Reshaping a minibinder strand by strand against a redoxin domain

The target is a redoxin domain-containing protein from an Anaerolineae bacterium, and the binder is a minibinder of 92 residues.

Target sequence: MTWIRLEGEREFIDLLHLGEKEGLLRLGESYLVVVQSHPNPCKVCRSFCIDLLQALDNTASLKANLLIAADSPLQGMLPERPEIIPLPPRLPFANRIQKSLAEFSFDVSILLFDPYGSLWFAWVGDELDAPSLAKETVQWLSYLDIQCPE

Starting binder sequence: SERHRRAFEALKRAVREVLRRQGLEGAEVEFERKGDKANVVIRLSPDISDERYRELKRLLREAIQRMGYPVTVLSAIDGDSRLIVIFVELNN

Structure prediction before any mutation:
């Protein structure tokens, strides 16, 4: 299990535009963390999302949204937060994101996008229980925030 | 500020000295600063041993901590390269 640095890949940009067209997200404002949760969310998946939201709270200069890309009740098990992007199952975006993640060539559980929809980092592995993983996720977003050009 | 610029130059020297002592002065290193925050990216051969990689991260963390700065050291893979990525807050 490891972080993979990507080259600001644009392969998901059409999908993110679909989500924007459906009113689920807005490009240009916030980083995006996509979490691929287990279909039956375990205690670990829930704990990671809570820790991630807490780590984002501790980094006031960062704006980031969380998208949980699973056909699962996990979002209903989390505190209500404006950062959590809803994923209504009837909208095309919900099906398309799950399909797109399944077609990704790595067994990935976290994807980190900049505010413009470029993909910079992925966590490769099916477990979200690594110590400090939520903190590391936010640190990678902080890294990207320095890299952002003018 | 001038304080942050001086701290950043000291950071560069400290990182380069650790690399030199480890026989890695030829490694590709990128430094970037924005205000009171800095990034360091060190690109290493995929052939580096896990032990040497862990030791290098430890030495870099310790050298920067001795300067009095909060530091985070992250690991990543980029194509065939192993990366050490360092995030530093230049306020102390």
């Amino acid at each position: 299990m490891t972080w993979i640095r990507l080259e600001g890949e644009r392969e998901f940009i059409d999908l993110l535009h679909l989500g924007e067209k459906e009113g689920l997200l807005r490009l240009g404002e916030s980083y995006l963390v996509v979490v691929q949760s287990h279909p039956n969310p375990c205690k670990v998946c829930r704990s990671f999302c809570i820790d991630l939201l807490q780590a984002l709270d501790n980094t006031a200069s960062l704006k980031a949204n969380l998208l949980i890309a699973a056909d699962s009740p996990l979002q209903g098990m989390l505190p209500e937060r404006p950062e959590i992007i809803p994923l209504p199952p009837r909208l095309p975006f919900a099906n398309r994101i799950q399909k797109s993640l399944a077609e990704f060539s790595f067994d990935v559980s976290i994807l980190l996008f900049d505010p413009y929809g470029s993909l910079w980092f992925a966590w490769v592995g099916d477990e979200l229980d690594a110590p400090s993983l939520a903190k590391e996720t936010v640190q990678w977003l902080s890294y990207l925030d320095i890299q952002c050009p003018e | 500020s001038e304080r942050h610029r001086r701290a950043f130059e000291a950071l560069k020297r400290a990182v380069r000295e650790v690399l030199r002592r480890q026989g890695l002065e030829g490694a590709e290193v990128e430094f970037e600063r924005k205000g009171d925050k800095a990034n360091v990216v060190i690109r290493l051969s995929p052939d580096i041993s896990d032990e040497r990689y862990r030791e290098l991260k430890r030495l870099l963390r310790e050298a920067i901590q001795r300067m009095g700065y909060p530091v985070t050291v992250l690991s990543a893979i980029d194509g065939d390269s192993r990366l050490i990525v360092i995030f530093v807050e230049l306020n102390n």

Both the structures and the verdicts on binding described here are computed; no experiment has measured any of them.

The first round takes the starting design as the baseline and makes the replacement V85A. Val85 sits on the binder's fourth strand, where it packs against the target's Trp140 and Tyr143. The predicted effect is positive, so V85A is carried forward. Ala85 still packs on Trp140 but gives up the contact with Tyr143, and elsewhere the binder's Glu32 loses its hydrogen bond to the target's Gln147. Since contacts are lost rather than gained, the likeliest reason is size: a smaller side chain may sit more comfortably beside the bulky Trp140.

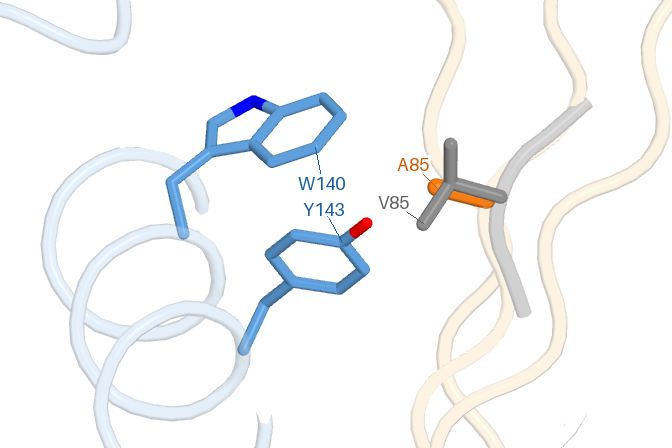
Close-up of V85A, with the old side chain in gray, the new one in orange and the target's Trp140 and Tyr143 in blue. In every panel, a dashed line is a polar contact in that particular model; the text counts only contacts that most of the models share.

Next comes R33H, on the first strand. Arg33 has no steady contact with the target. Predicted affinity is essentially unchanged, and the baseline stays as it is. His33 finds no steady partner either. Around it, the binder's Glu30 gains a salt bridge with the target's Arg5 while Leu74 loses its packing on Gln139. A side chain that doesn't engage the target has little direct influence on binding, which probably explains the flat result.

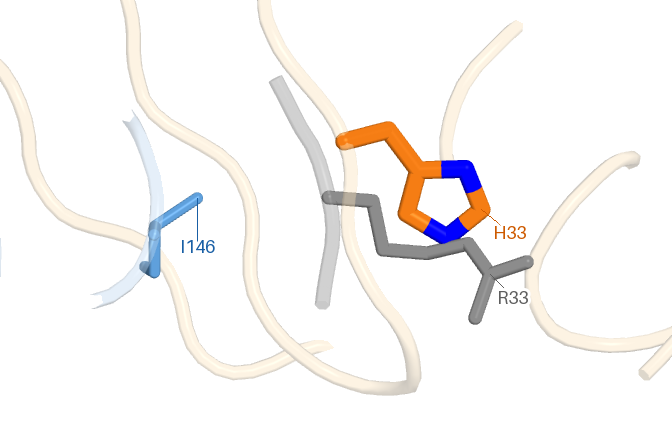
Close-up of R33H, with the target's Ile146 drawn.

The following round tries A38I on the second strand. Ala38 lies at the edge of the interface, making only slight contact with the target's Ile146. The predicted effect is neutral, and alanine is kept. Ile38 touches Ile146 just as lightly, so the added greasy bulk seems to find no new surface to cover.

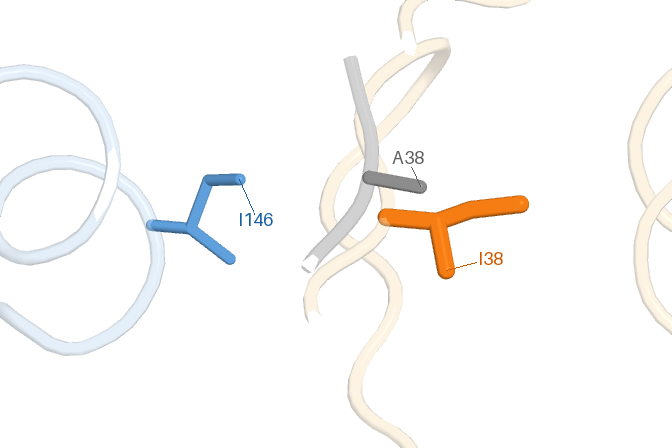
Close-up of A38I beside the target's Ile146.

L83F returns to the fourth strand. Leu83 packs on the target's Arg5. Here predicted affinity is lower, and the replacement is dropped. Phe83 actually reaches more of the target, packing on Arg5, Phe121 and Trp140. More contact doesn't guarantee a better prediction; perhaps the larger aromatic ring is simply too big to fit here without strain.

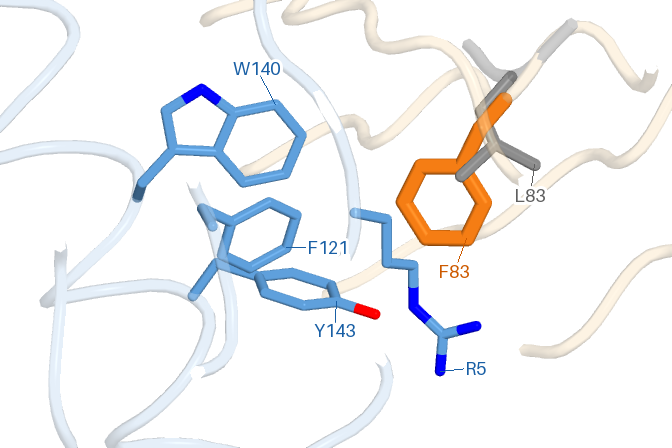
Close-up of L83F, with the target's Arg5, Phe121, Trp140 and Tyr143 drawn.

On the third strand, T72Y replaces a small polar residue with a large aromatic one. Thr72 packs on the target's Gln139. The predicted effect is strongly negative, and Thr72 stays. The binder moves to a different placement on the target, and Tyr72 ends up without a steady contact. Lys34 also loses both its hydrogen bond to the backbone of Asp145 and its packing on Ile146. The likely cause is bulk, with tyrosine too large for the space that threonine occupies.

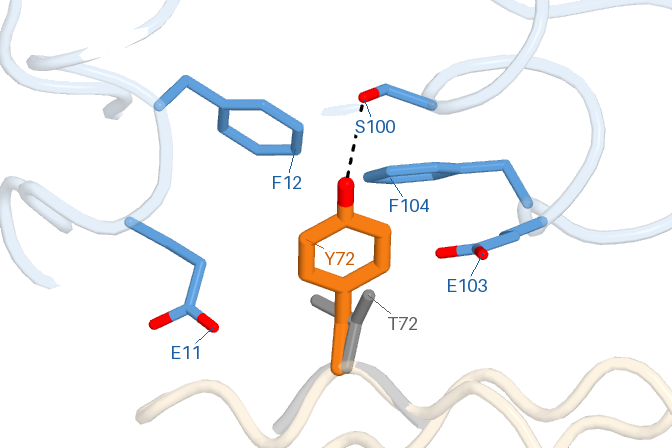
Close-up of T72Y, with the old binder laid onto the new pose and the target's Glu11, Phe12, Ser100, Glu103 and Phe104 drawn.

S75L lies on the same strand. Ser75 makes only glancing contact with the target's Trp3 and Trp140. Predicted affinity is much lower, so serine remains. Leu75 grazes the same two tryptophans, and the one recorded loss is at a distance: Lys34 no longer hydrogen-bonds to the backbone of Asp145. That loss may contribute, but the contacts don't fully account for so large a drop.

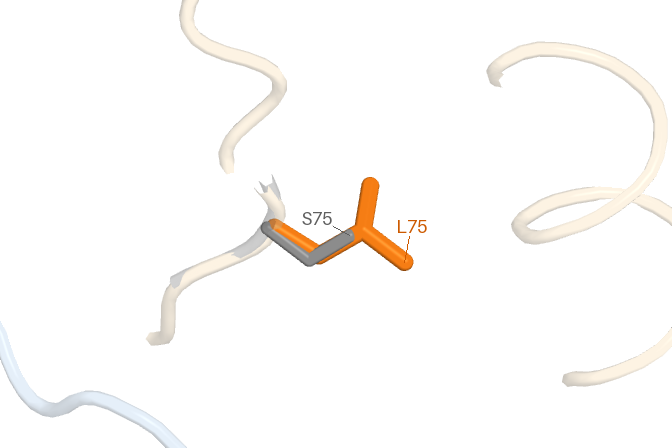
Close-up of S75L, where no target residue lies close enough to be drawn.

V41L lengthens a hydrophobic side chain in the second strand. Val41 packs on the target's Tyr143. This time the predicted effect is strongly positive, and V41L joins V85A in the baseline. Leu41 itself makes only light contact with Arg5 and Tyr143. The clearer gain is nearby, where the binder's Asp78 now forms a salt bridge with the target's Arg5. That pairing of opposite charges is a plausible source of the improvement, though the contacts can't prove it.

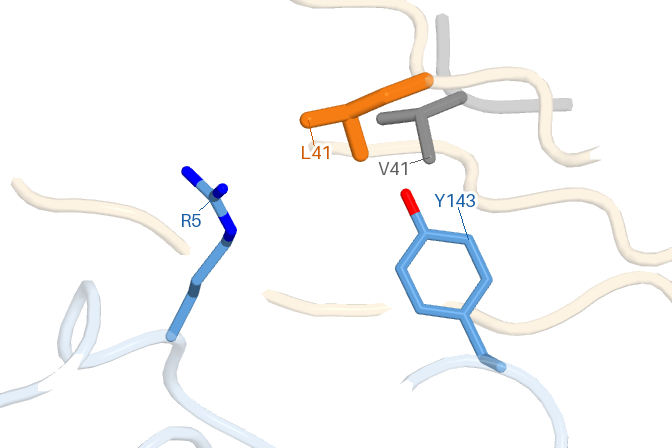
Close-up of V41L, with the target's Arg5 and Tyr143 drawn.

A38L revisits the edge position on the second strand, where Ala38 still only brushes Ile146. Predicted affinity is much lower than the baseline's, and the replacement is set aside. Leu38 has the same slight contact with Ile146 as alanine. Isoleucine, a side chain of similar size and greasiness, was neutral here, so bulk alone can't be the explanation, and the contacts offer no other.

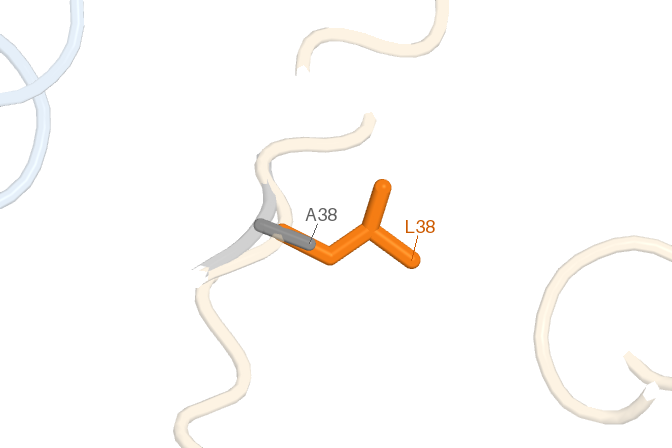
Close-up of A38L, where no target residue lies close enough to be drawn.

N39V tests the neighboring residue. Asn39 uses its side chain to hydrogen-bond to the backbone of the target's Tyr143, and it packs on Tyr143 and Ile146. The predicted effect is negative, so asparagine is retained. Val39 keeps the packing but can't make the hydrogen bond. Other contacts rearrange: Leu74 gains Glu136, Phe87 trades Ser142 for Gln139 and Trp140, Thr72 loses Gln139 and Ala85 loses Tyr143. The missing polar contact is the simplest explanation.

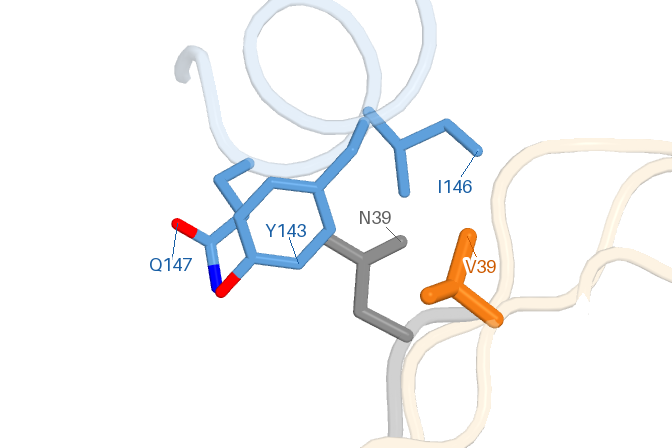
Close-up of N39V, with the target's Tyr143, Ile146 and Gln147 drawn.

N39R puts a long, charged side chain at the same position, again in place of the asparagine that bonds to Tyr143's backbone and packs on Tyr143 and Ile146. Predicted affinity falls sharply, and Asn39 stays. The model can't settle on a reliable placement for the binder, so there are no new contacts to interpret. Arginine's size and charge probably suit this spot poorly.

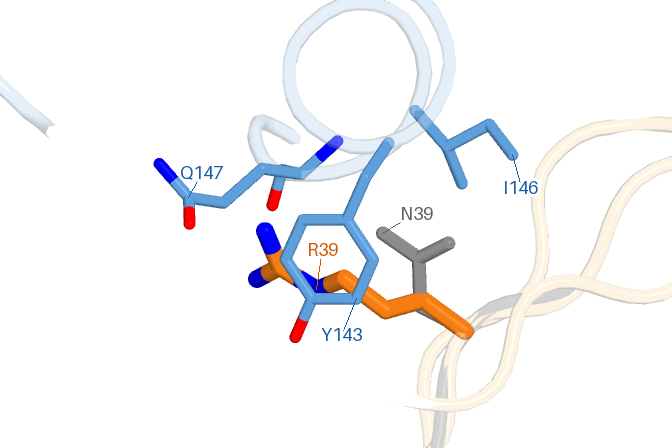
Close-up of N39R, with the variant laid onto the earlier design's pose and the target's Tyr143, Ile146 and Gln147 drawn.

F87L trims an aromatic residue near the end of the fourth strand. Phe87 packs on the target's Ser142 and Ile146. The predicted effect is positive, and the replacement enters the baseline alongside V85A and V41L. Leu87 keeps Ser142 and exchanges Ile146 for Tyr143. Elsewhere, Leu74 gains packing on Glu136 and Ile77 on Ile4. A smaller, still hydrophobic side chain may let the surrounding residues settle more closely.

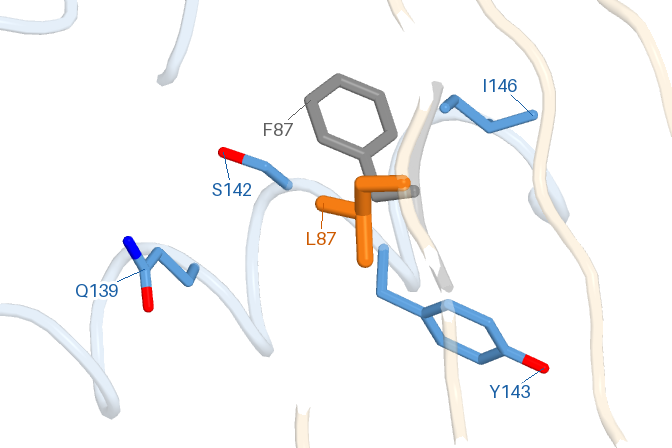
Close-up of F87L, with the target's Gln139, Ser142, Tyr143 and Ile146 drawn.

R43N addresses a charge on the second strand. Arg43 sits near the target's Arg5, positive beside positive. Predicted affinity holds level, and the baseline is not altered. Asn43 removes the like charge but makes no steady contact of its own. The repulsion was probably costing little.

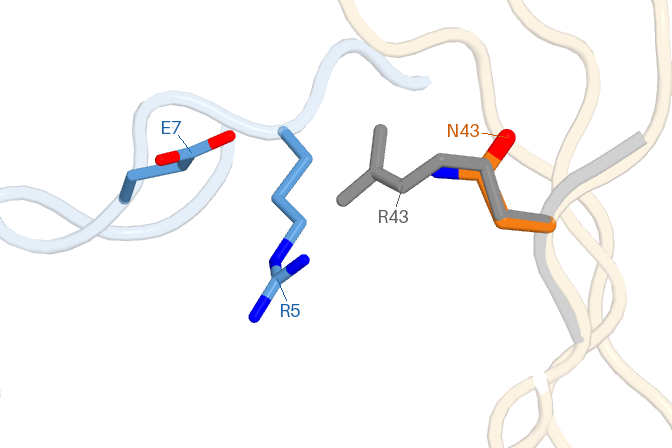
Close-up of R43N, with the target's Arg5 and Glu7 drawn.

L87N swaps the newly installed leucine for a polar side chain. Leu87 packs on Ser142 and Tyr143. The predicted effect is negligible, and leucine is kept. Asn87 hydrogen-bonds to the target's Gln139, including its backbone, and packs on Tyr143. Asn39 gains a hydrogen bond to Gln147 and Leu41 packs more firmly on Tyr143, while Glu32 loses its packing on Gln147 and Ile77 its packing on Ile4. Polar gains and lost packing appear to cancel out.

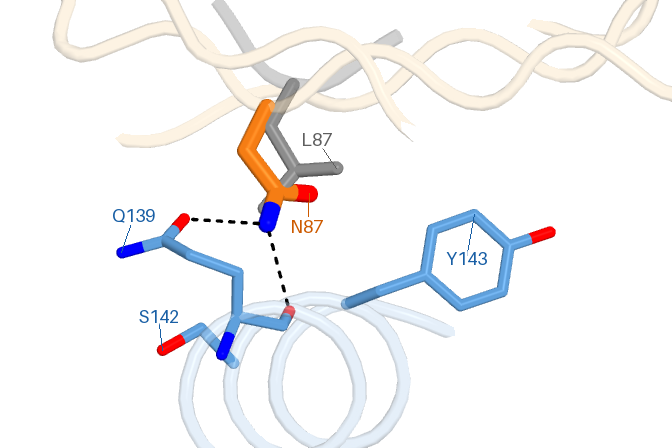
Close-up of L87N, with the target's Gln139, Ser142 and Tyr143 drawn.

N39P comes back to the asparagine that bonds to the backbone of Tyr143 and packs on Tyr143 and Ile146. Predicted affinity is lower, and the replacement goes no further. Pro39 packs on Tyr143, Ile146 and Gln147, yet its side chain can't hydrogen-bond. Lys34 also loses its bond to the backbone of Asp145, Glu32 its packing on Gln147, and Ile77 its packing on Ile4. As with valine, extra or preserved packing doesn't seem to make up for the lost polar contact.

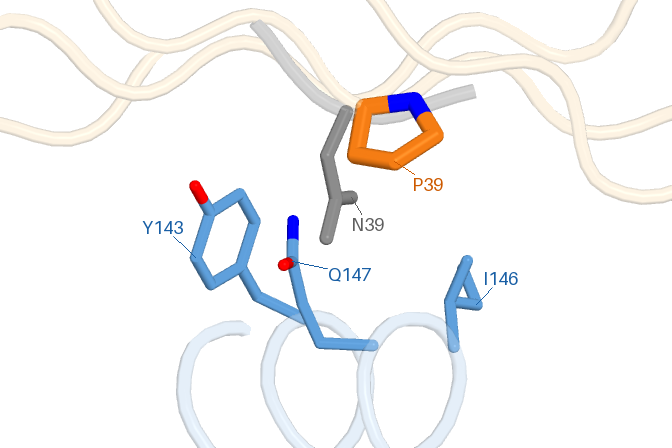
Close-up of N39P, with the target's Tyr143, Ile146 and Gln147 drawn.

D78E lengthens an acidic side chain on the third strand. Asp78 forms a salt bridge with the target's Arg5 and packs on it, while also lying against Glu7, which carries the same negative charge. No real change is predicted, and aspartate stays. Glu78 keeps both the salt bridge and the nearby like charge, losing only its packing on Glu7. With the charge pattern preserved, a level result is reasonable.

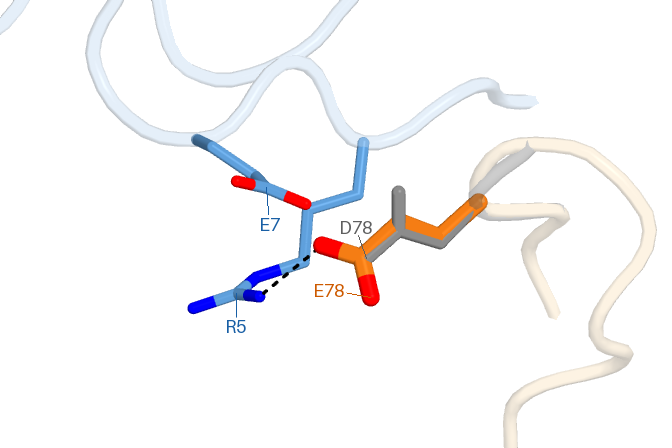
Close-up of D78E, with the target's Arg5 and Glu7 drawn.

D78N keeps the shape of Asp78 but removes the charge that pairs with Arg5 and sits close to Glu7. Predicted affinity is again about the same, and the baseline stands. Asn78 hydrogen-bonds to the backbone of Arg5 and to Glu7, and Leu41 now packs on Arg5. The new polar contacts, together with relief from the like charge, may offset the lost salt bridge.

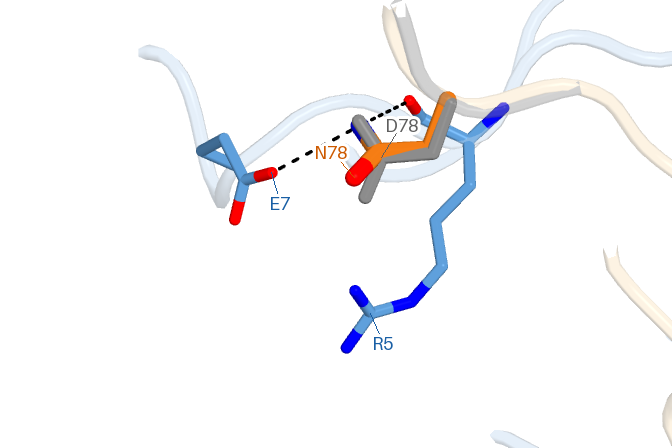
Close-up of D78N, with the target's Arg5 and Glu7 drawn.

L74M exchanges one hydrophobic residue for another on the third strand. Leu74 packs on the target's Glu136, Gln139 and Trp140. The predicted effect is close to nil, and leucine remains. Met74 holds on to Gln139 and Trp140 and trades Glu136 for Tyr143, while Glu32 loses its packing on Gln147. The two side chains are similar in size and greasiness, which fits the outcome.

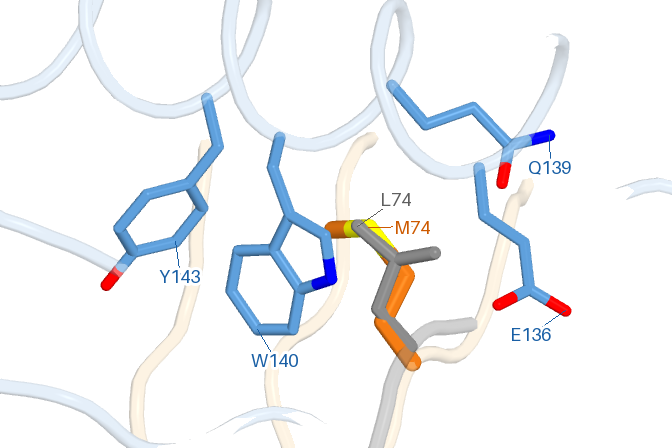
Close-up of L74M, with the target's Glu136, Gln139, Trp140 and Tyr143 drawn.

A38N places a polar side chain at the edge position, where Ala38 barely meets Ile146. Predicted affinity is far lower, and alanine is kept. Asn38 makes the same faint contact. Farther away, Glu32 loses its packing on Gln147, Ile77 its packing on Ile4, and Asp78 its salt bridge with Arg5. Those losses are consistent with the drop, but why a change at position 38 should cause them isn't clear from the contacts.

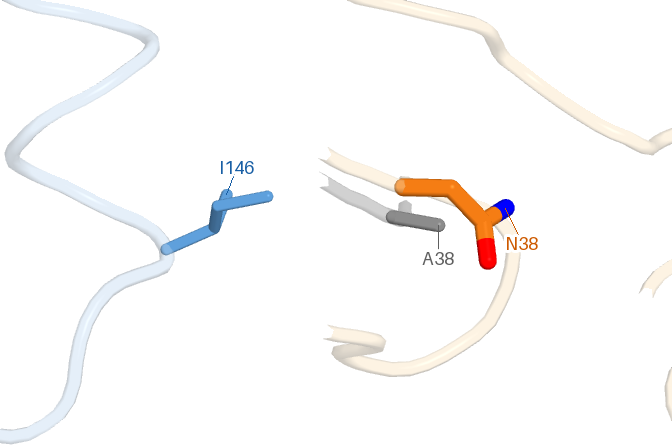
Close-up of A38N beside the target's Ile146.

The best design overall is therefore the starting binder with V85A, V41L and F87L, and its predicted affinity is much higher than the starting design's.

Final binder sequence: SERHRRAFEALKRAVREVLRRQGLEGAEVEFERKGDKANVLIRLSPDISDERYRELKRLLREAIQRMGYPVTVLSAIDGDSRLIAILVELNN

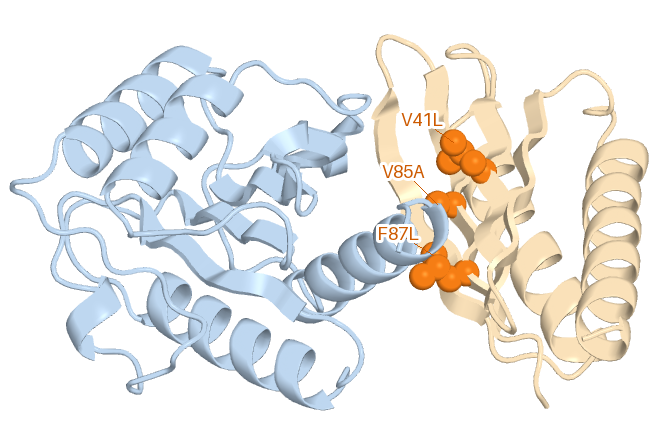
The whole final complex, with the target in pale blue, the binder in pale orange and the side chains that differ from the start shown as orange spheres.

What this target wants, as far as the predictions go, is a sheet whose side chains match a mixed surface of aromatic, polar and charged residues. Position 39 gives the clearest lesson. The predictions favor asparagine, which hydrogen-bonds to the backbone of Tyr143; valine, proline and arginine all do worse. Nearby, Lys34 bonds to the backbone of Asp145 and pairs with Glu150 in the final model. It was never replaced, so its importance is only inferred.

Around Trp140 and Tyr143, the predictions favor modest side chains: alanine over valine at 85, and leucine over phenylalanine at 87, where asparagine serves about equally well. Position 74 accepts leucine or methionine. Small isn't always better, since leucine beats valine at 41. Bulk should be avoided at 72, where tyrosine displaces the binder, and at 83, where phenylalanine does worse than leucine despite touching more of the target.

Facing Arg5 and Glu7, position 78 accepts aspartate, glutamate or asparagine, so a polar partner seems to matter more than a particular charge. Arg43 can give way to asparagine without a predicted penalty, and position 33 tolerates histidine. Positions 38 and 75 call for caution: they scarcely touch the target, yet leucine at either, or asparagine at 38, is predicted to be very costly. Alanine and serine are the safer choices there, even though the contacts don't fully explain why.